# Substitutions in a nanobody designed against a bacterial YwbE family protein

The target was a bacterial YwbE family protein.

Target sequence: MDGRKRSDIKPGARVQVVQKQDQRSGKLTEGVVERILTNSATHPHGIKVRLVGGVVGRVKAIIS

Starting nanobody (VHH) sequence, numbered sequentially: EVQLVESGGGLVQPGGSLRLSCAASGFTFSSKTVIHWVRRAPGKGEELVARIMMYGGYTYYADSVKGRFTISADISKNTAYLQMNSLRVEDTAVYYCARANLPIVLIGGRVQYDHWGQGTLVTVSS

Computed backbone of the complex, before any changes:
């Protein structure tokens, strides 16, 4: 499931995100969603979240 | 220094059970700790079998082991466990305990672990 729809993501979900600095490398960061930062219902590059521990990125995959 | 020590491997018949332990030293399990069980079969690459996040006790299982394997942790003993039931010949592998604390980094789809145990051999054969 991709992360372009806000309604598919809840706090506590486990997700893989791409951080801004990592977009060209393909490096992903996996963690637990602390807070959803995108206010719109959708975003073409993925919903922006903050992970537990402070990392911010756009969701590329929802693990569960 | 950080160490992870696996135990509990051995020879077992198909349909049998084993319980693996991963005893940690040099660090204490915390809310950032994620312990992974990774296996390597002869002539094959590594496979993430299961993991447990101490944060919330969240678990993950590979499809190949769902319903048969259970990962758990005892924080007071600084130890993680893998209960393996209904074992099959294809479960034969060296099983490693590995750590990749939150947030977990993936490069090329592969989890980047910062510490590994030495492994414990599990052989499933009649």
């Amino acid at each position: 499931m991709d992360g372009r729809k806000r309604s598919d993501i809840k706090p506590g979900a486990r997700v893989q995100v791409v951080q801004k600095q990592d977009q060209r490398s393909g490096k992903l960061t996996e963690g637990v969603v602390e807070r959803i930062l995108t206010n719109s219902a959708t975003h073409p590059h993925g919903i922006k979240v903050r992970l537990v521990g402070g990392v911010v990125g756009r969701v590329k995959a929802i693990i569960s | 220094e950080v160490q992870l020590v696996e135990s509990g491997g051995g020879l077992v018949q198909p349909g049998g059970s084993l319980r693996l332990s991963c005893a940690a030293s040099g660090f204490t399990f915390s809310s950032k700790t994620v312990i992974h069980w990774v296996r390597r079969a002869p002539g094959k690459g590594e496979e993430l079998v299961a993991r447990i996040m101490m944060y919330g006790g969240y678990t993950y299982y590979a499809d190949s082991v769902k319903g048969r394997f259970t990962i758990s942790a005892d924080i007071s003993k600084n130890t993680a466990y893998l209960q393996m039931n209904s074992l099959r010949v294809e479960d034969t592998a060296v099983y490693y305990c590995a750590r990749a604390n939150l947030p977990i980094v993936l490069i090329g789809g592969r989890v980047q672990y910062d510490h590994w145990g030495q492994g414990t051999l599990v052989t499933v054969s009649s």

All structures and outcomes reported here were computed, and none was measured experimentally.

## 1. I104T

The first design carried I104T in CDR3 of the binder, where the isoleucine had formed a backbone-to-backbone hydrogen bond with target E30. When this substitution was modeled, the complex was destabilized, and the starting nanobody remained the parent sequence, meaning the best design so far. No reliable binding pose emerged. Threonine offers the same backbone groups as isoleucine, so the loss probably arose from its smaller, more polar side chain.

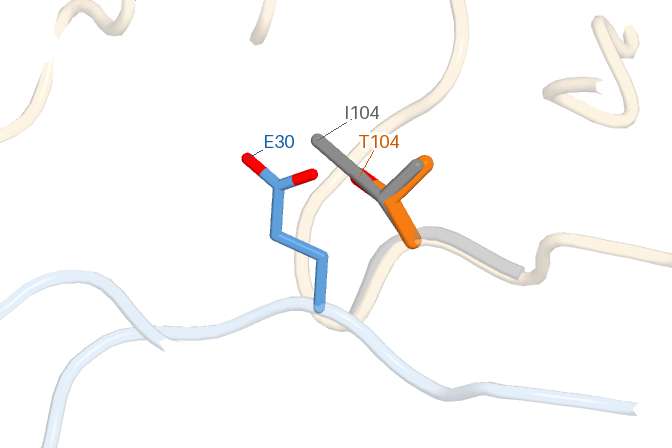
Close-up of I104T near target E30, with the old side chain in gray, the new one in orange and target residues in blue. Throughout, dashed lines are the polar contacts of just the one model drawn; the description keeps to bonds found in a majority of the models.

## 2. R51K

In CDR2, R51K exchanged one basic residue for another at a position that formed a salt bridge with target E30. Essentially no effect on affinity was expected, and the parent sequence was kept. The lysine made the same salt bridge, suggesting that a positive charge mattered more here than the particular shape of arginine's guanidinium group.

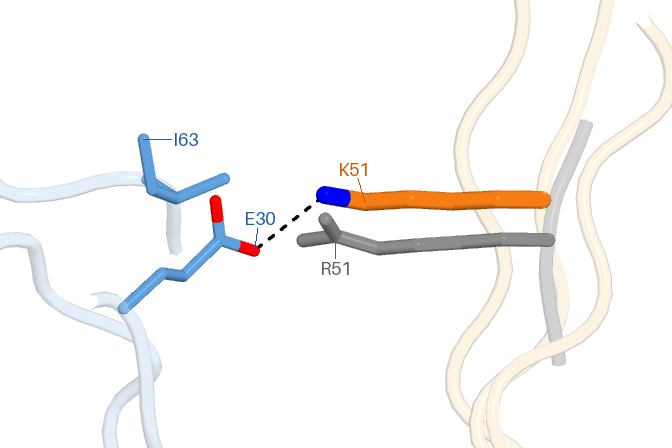
Close-up of R51K with target E30 and I63.

## 3. Y58D

Y58D replaced a CDR2 tyrosine that lay against target R14. Relative to the parent sequence, it was predicted to leave the nanobody a far poorer binder, and it was discarded. The design could not be placed on the target with confidence. Although aspartate can pair with arginine, its short side chain apparently could not replace the broad contact surface of an aromatic ring.

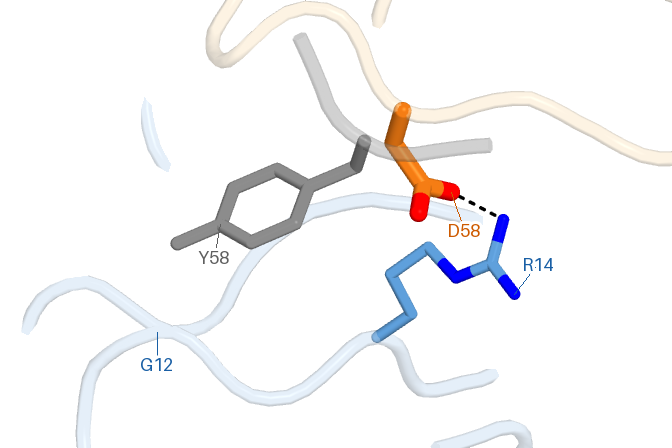
Close-up of Y58D with target G12 and R14.

## 4. L106I

The substitution evaluated next was L106I, at a CDR3 residue whose backbone was hydrogen-bonded to that of L28, in a target strand. The resulting design was predicted to bind more loosely than the parent sequence and was not retained. Its bound geometry was uncertain. The two residues are isomers, so shape was the likely cause: isoleucine branches closer to the main chain and may have crowded the paired backbones.

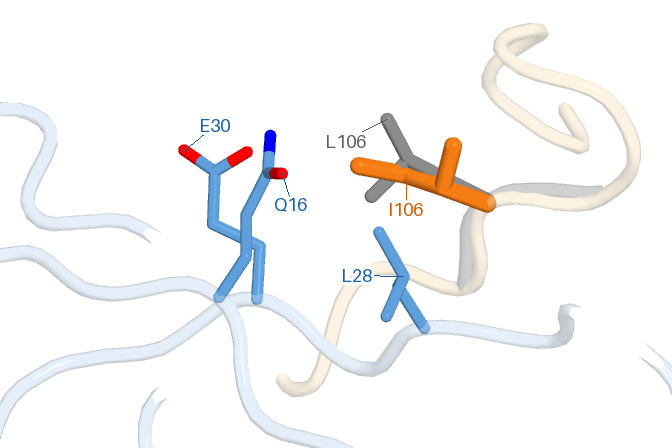
Close-up of L106I with target Q16, L28 and E30.

## 5. V105E

V105E introduced an acid into CDR3, where valine had rested against K27 in a target loop. The design underperformed the parent sequence in predicted binding, so valine stayed. No dependable pose was obtained to show whether glutamate reached the lysine's charge. Valine may have suited the hydrocarbon stem of K27, a surface that a carboxylate would match poorly.

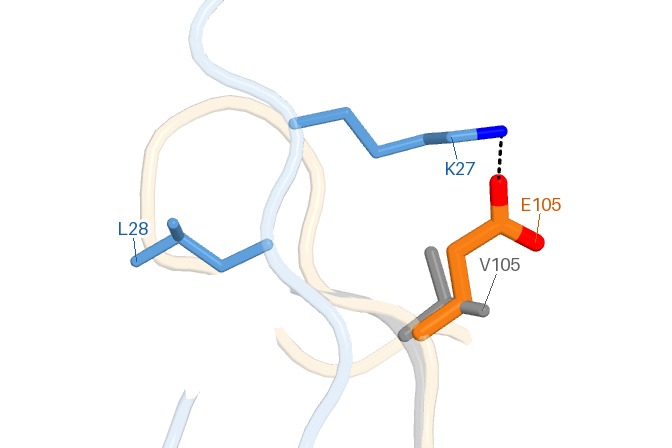
Close-up of V105E with target K27 and L28.

## 6. I107E

I107E altered a CDR3 isoleucine that only grazed target K27. When it was modeled, the complex was strongly destabilized, and the parent sequence stood. The binder had no well-defined position on the target. So slight an original contact did not explain so large a loss, although the isoleucine might have supported the conformation of CDR3 itself.

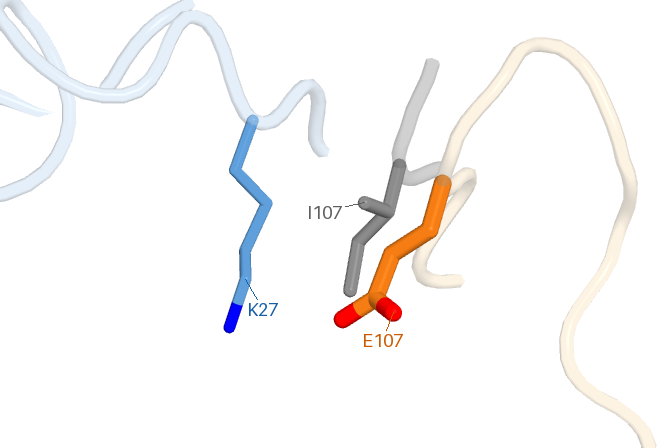
Close-up of I107E with target K27.

## 7. Y58A

Y58A reduced the CDR2 side chain that packed against target R14 to a methyl group. The predicted effect on affinity was severely detrimental, and the substitution was dropped. No convincing pose was found. Because alanine adds no charge, this result suggested that losing the ring could also account for much of the damage from Y58D.

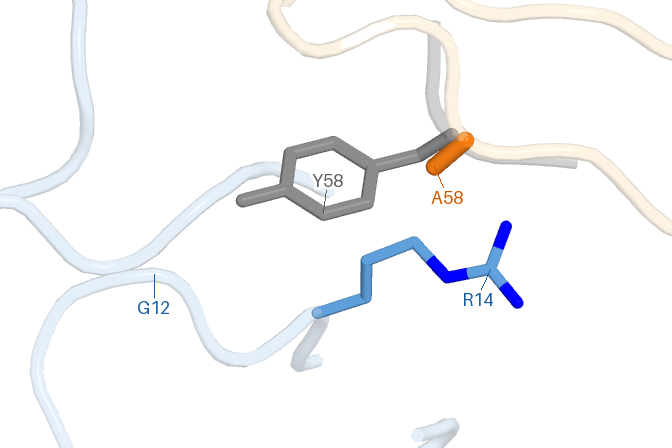
Close-up of Y58A with target G12 and R14.

## 8. I104N

I104N placed an amide side chain at the CDR3 position that shared a main-chain hydrogen bond with target E30. Against the parent sequence, it was predicted to give a poorer binder and was set aside. Its contacts could not be assigned reliably. With threonine and asparagine both unfavorable, nonpolar bulk seemed to help hold this stretch of backbone against the target.

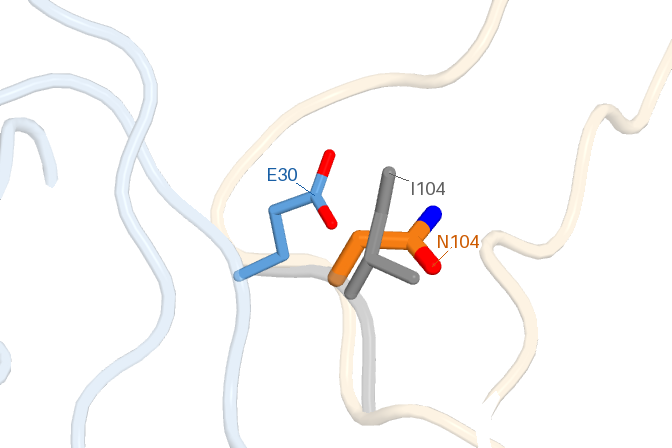
Close-up of I104N with target E30.

## 9. Y55W

This design concerned Y55W, which enlarged the CDR2 aromatic residue in contact with target V32 and V52. The result was computed to be a much looser binder than the parent sequence, which was retained. A bound arrangement could not be established. Tryptophan is chemically compatible with valines, so its larger ring system may simply have fitted poorly, though loss of the tyrosine hydroxyl could also have contributed.

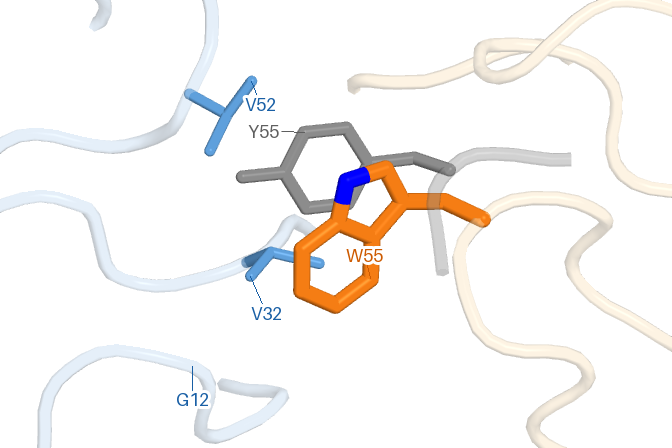
Close-up of Y55W with target G12, V32 and V52.

## 10. I107D

I107D put a short acidic side chain in place of the CDR3 isoleucine that lightly brushed target K27. In predicted binding, this design fell far short of the parent sequence and was rejected. Again, no trustworthy pose emerged. Acids of both lengths had now fared badly, pointing to the negative charge or the lost hydrophobicity, but the contacts could not distinguish between these causes.

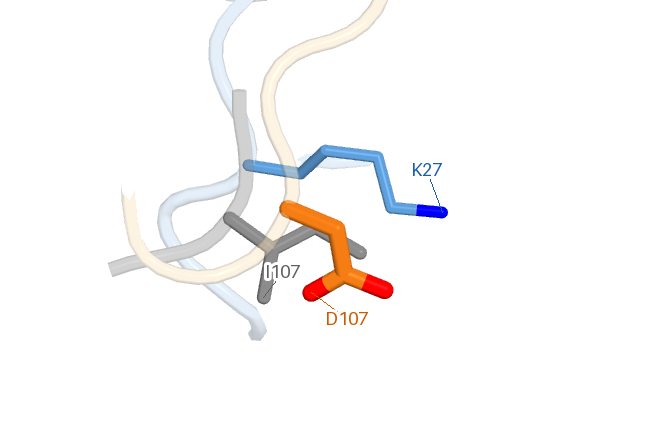
Close-up of I107D with target K27.

## 11. G56D

G56D added a carboxylate to CDR2 at a glycine that had made no persistent contact with the target. When it was modeled, the complex was greatly stabilized, and this design became the parent sequence. Binder D56 formed a salt bridge with target R14. The gain probably came from supplying a countercharge to an arginine already contacted by binder M53 and Y58. Unlike Y58D, this substitution provided the acid without sacrificing a ring.

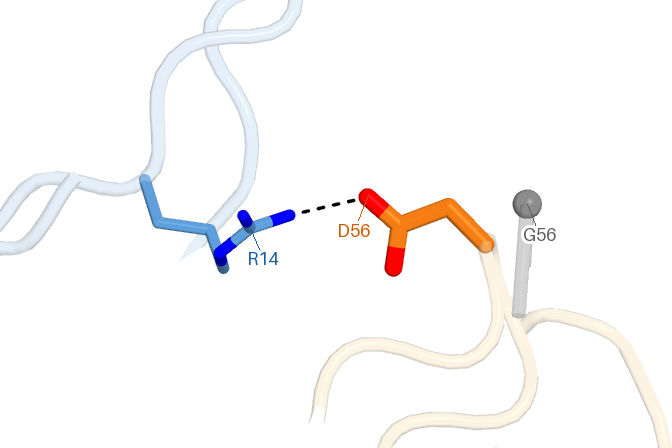
Close-up of G56D with target R14.

## 12. L106F

L106F was made in the new parent sequence, where this CDR3 leucine packed against target Q16 as well as bonding to the backbone of target L28. The expected effect on affinity was strongly detrimental, and leucine was kept. The model gave no secure placement for the binder. The rigid phenyl ring may have been too bulky, and together with L106I the result implied that hydrophobicity was insufficient without leucine's shape.

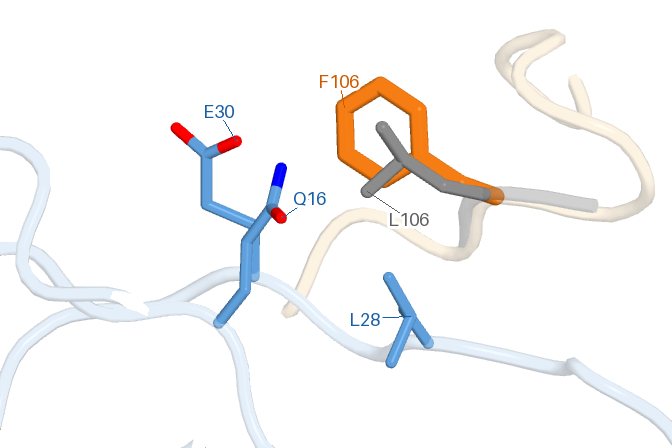
Close-up of L106F with target Q16, L28 and E30.

## 13. Y58T

Y58T exchanged the CDR2 tyrosine lying on target R14 for a small residue that also bears a hydroxyl. It was predicted to leave the nanobody a much poorer binder than the parent sequence and was not carried forward. The interface could not be modeled with confidence. Apparently neither threonine's hydroxyl nor the presence of binder D56 compensated for the missing aromatic surface.

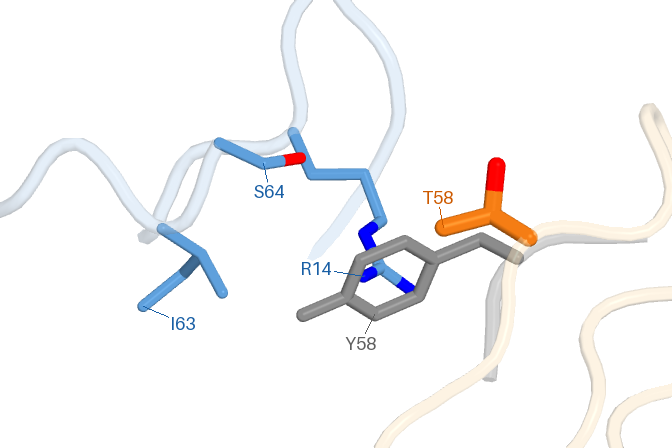
Close-up of Y58T with target R14, I63 and S64.

## 14. Y58W

Under evaluation here was Y58W, which placed a larger ring system at the same CDR2 contact with target R14. The resulting design was predicted to bind more tightly than the parent sequence and replaced it. Binder W58 kept the R14 contact and also packed against target I63 and S64. The broader indole probably helped by reaching across to these strand residues, using room that position 55 seemed to lack.

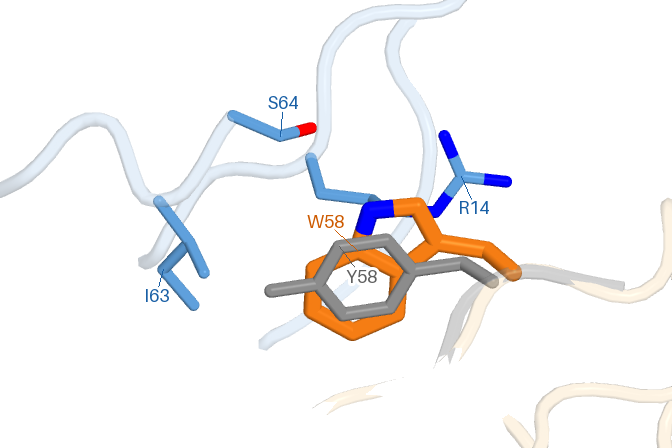
Close-up of Y58W with target R14, I63 and S64.

## 15. W58F

W58F put a single ring in place of the CDR2 indole that spanned target R14, I63 and S64. The design was predicted to underperform the parent sequence, so tryptophan remained. Phenylalanine still touched R14 and S64 but no longer packed against I63. This supported the inference that the nonpolar contact with I63 contributed to tryptophan's advantage.

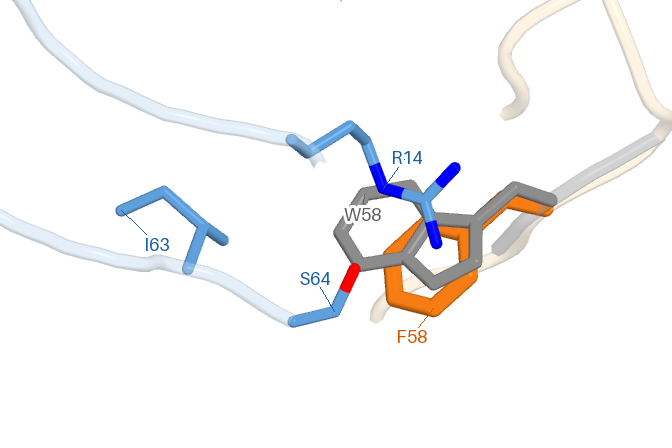
Close-up of W58F with target R14, I63 and S64.

## 16. R51K with D56 and W58

R51K again replaced the CDR2 arginine paired with target E30, now in a binder carrying D56 and W58. When it was modeled in this background, the complex was stabilized, and the design became the parent sequence. Lysine preserved the salt bridge, while binder L106 gained packing against target L28. The smaller cation may have let CDR3 settle more closely on the target. Since the same substitution had been neutral earlier, its benefit appeared to depend on one or both of the intervening changes.

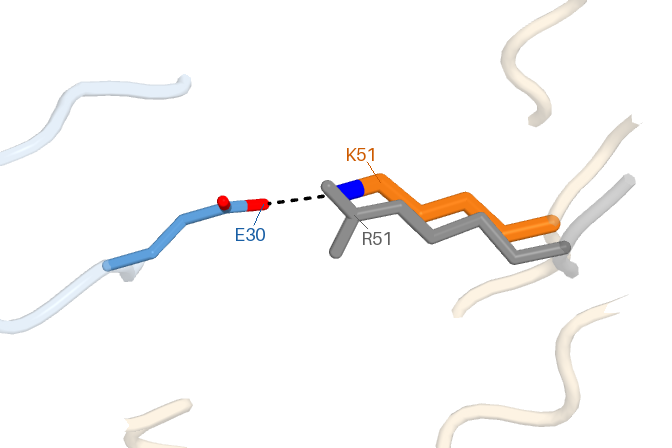
Close-up of R51K with target E30.

## 17. W58E

W58E introduced glutamate where the CDR2 tryptophan had covered target R14, I63 and S64. The computed effect on affinity was highly detrimental, leaving the parent sequence unchanged. No credible pose was recovered. As with aspartate at this position, any attraction to R14 was probably outweighed by the loss of aromatic packing, and a further acid close to binder D56 may have added repulsion.

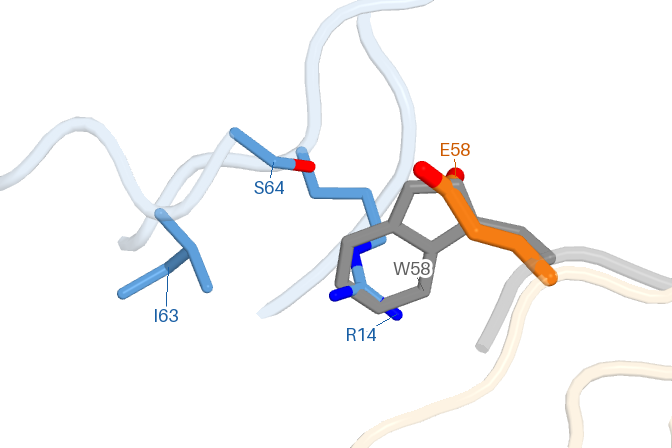
Close-up of W58E with target R14, I63 and S64.

## 18. M53Q

M53Q replaced the CDR2 methionine resting against target R14 with a polar residue of similar length. This design was predicted to bind far more weakly than the parent sequence and was not adopted. Glutamine formed a hydrogen bond to R14, but binder L106 lost its packing against target L28. The new bond probably failed to repay the lost nonpolar contact and the cost of removing water from an amide. The change at L106 also suggested that CDR2 influenced how CDR3 sat on the target.

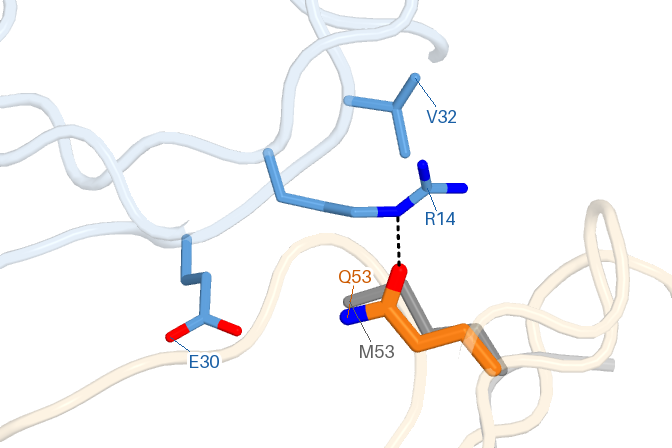
Close-up of M53Q with target R14, E30 and V32.

## Final design and interface preferences

The best design overall was design 16, which combined G56D, Y58W and R51K. It was predicted to bind far better than the starting nanobody, and its interface was modeled with confidence.

Final sequence: EVQLVESGGGLVQPGGSLRLSCAASGFTFSSKTVIHWVRRAPGKGEELVAKIMMYDGWTYYADSVKGRFTISADISKNTAYLQMNSLRVEDTAVYYCARANLPIVLIGGRVQYDHWGQGTLVTVSS

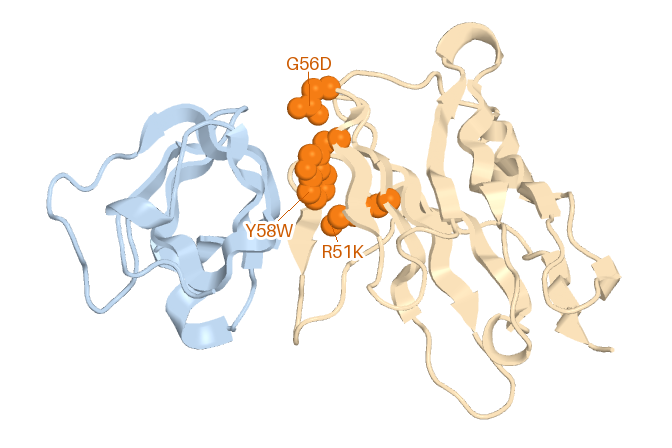
The whole final complex, with the target in pale blue, the binder in pale orange and the side chains changed by R51K, G56D and Y58W as orange spheres.

The predictions favored a CDR2 that met target R14 with both charge and packing: aspartate at binder position 56, methionine at 53 and a large aromatic residue at 58, preferably tryptophan, which also reached target I63 and S64. Tyrosine at 55 suited target V32 and V52. Either arginine or lysine at 51 paired with target E30, with lysine preferred once D56 and W58 were present.

In CDR3, the predictions favored nonpolar side chains along a segment whose backbone bonded to the target's. Binder I104 paired with and packed against target E30, and binder L106 did the same with target L28 while also touching target Q16. Binder V105 lay against target K27, and isoleucine was preferred at 107 despite its marginal contact. Binder Y60 and P103 packed against target I63 and T29, respectively, but were never varied.

The changes to avoid in the binder, according to the predictions, were small or acidic residues at 58, polar residues at 53 and 104, acids at 105 and 107, tryptophan at 55, and isoleucine or phenylalanine at 106. An acid near a basic target residue was favored only where it added a salt bridge without removing a hydrophobic or aromatic side chain.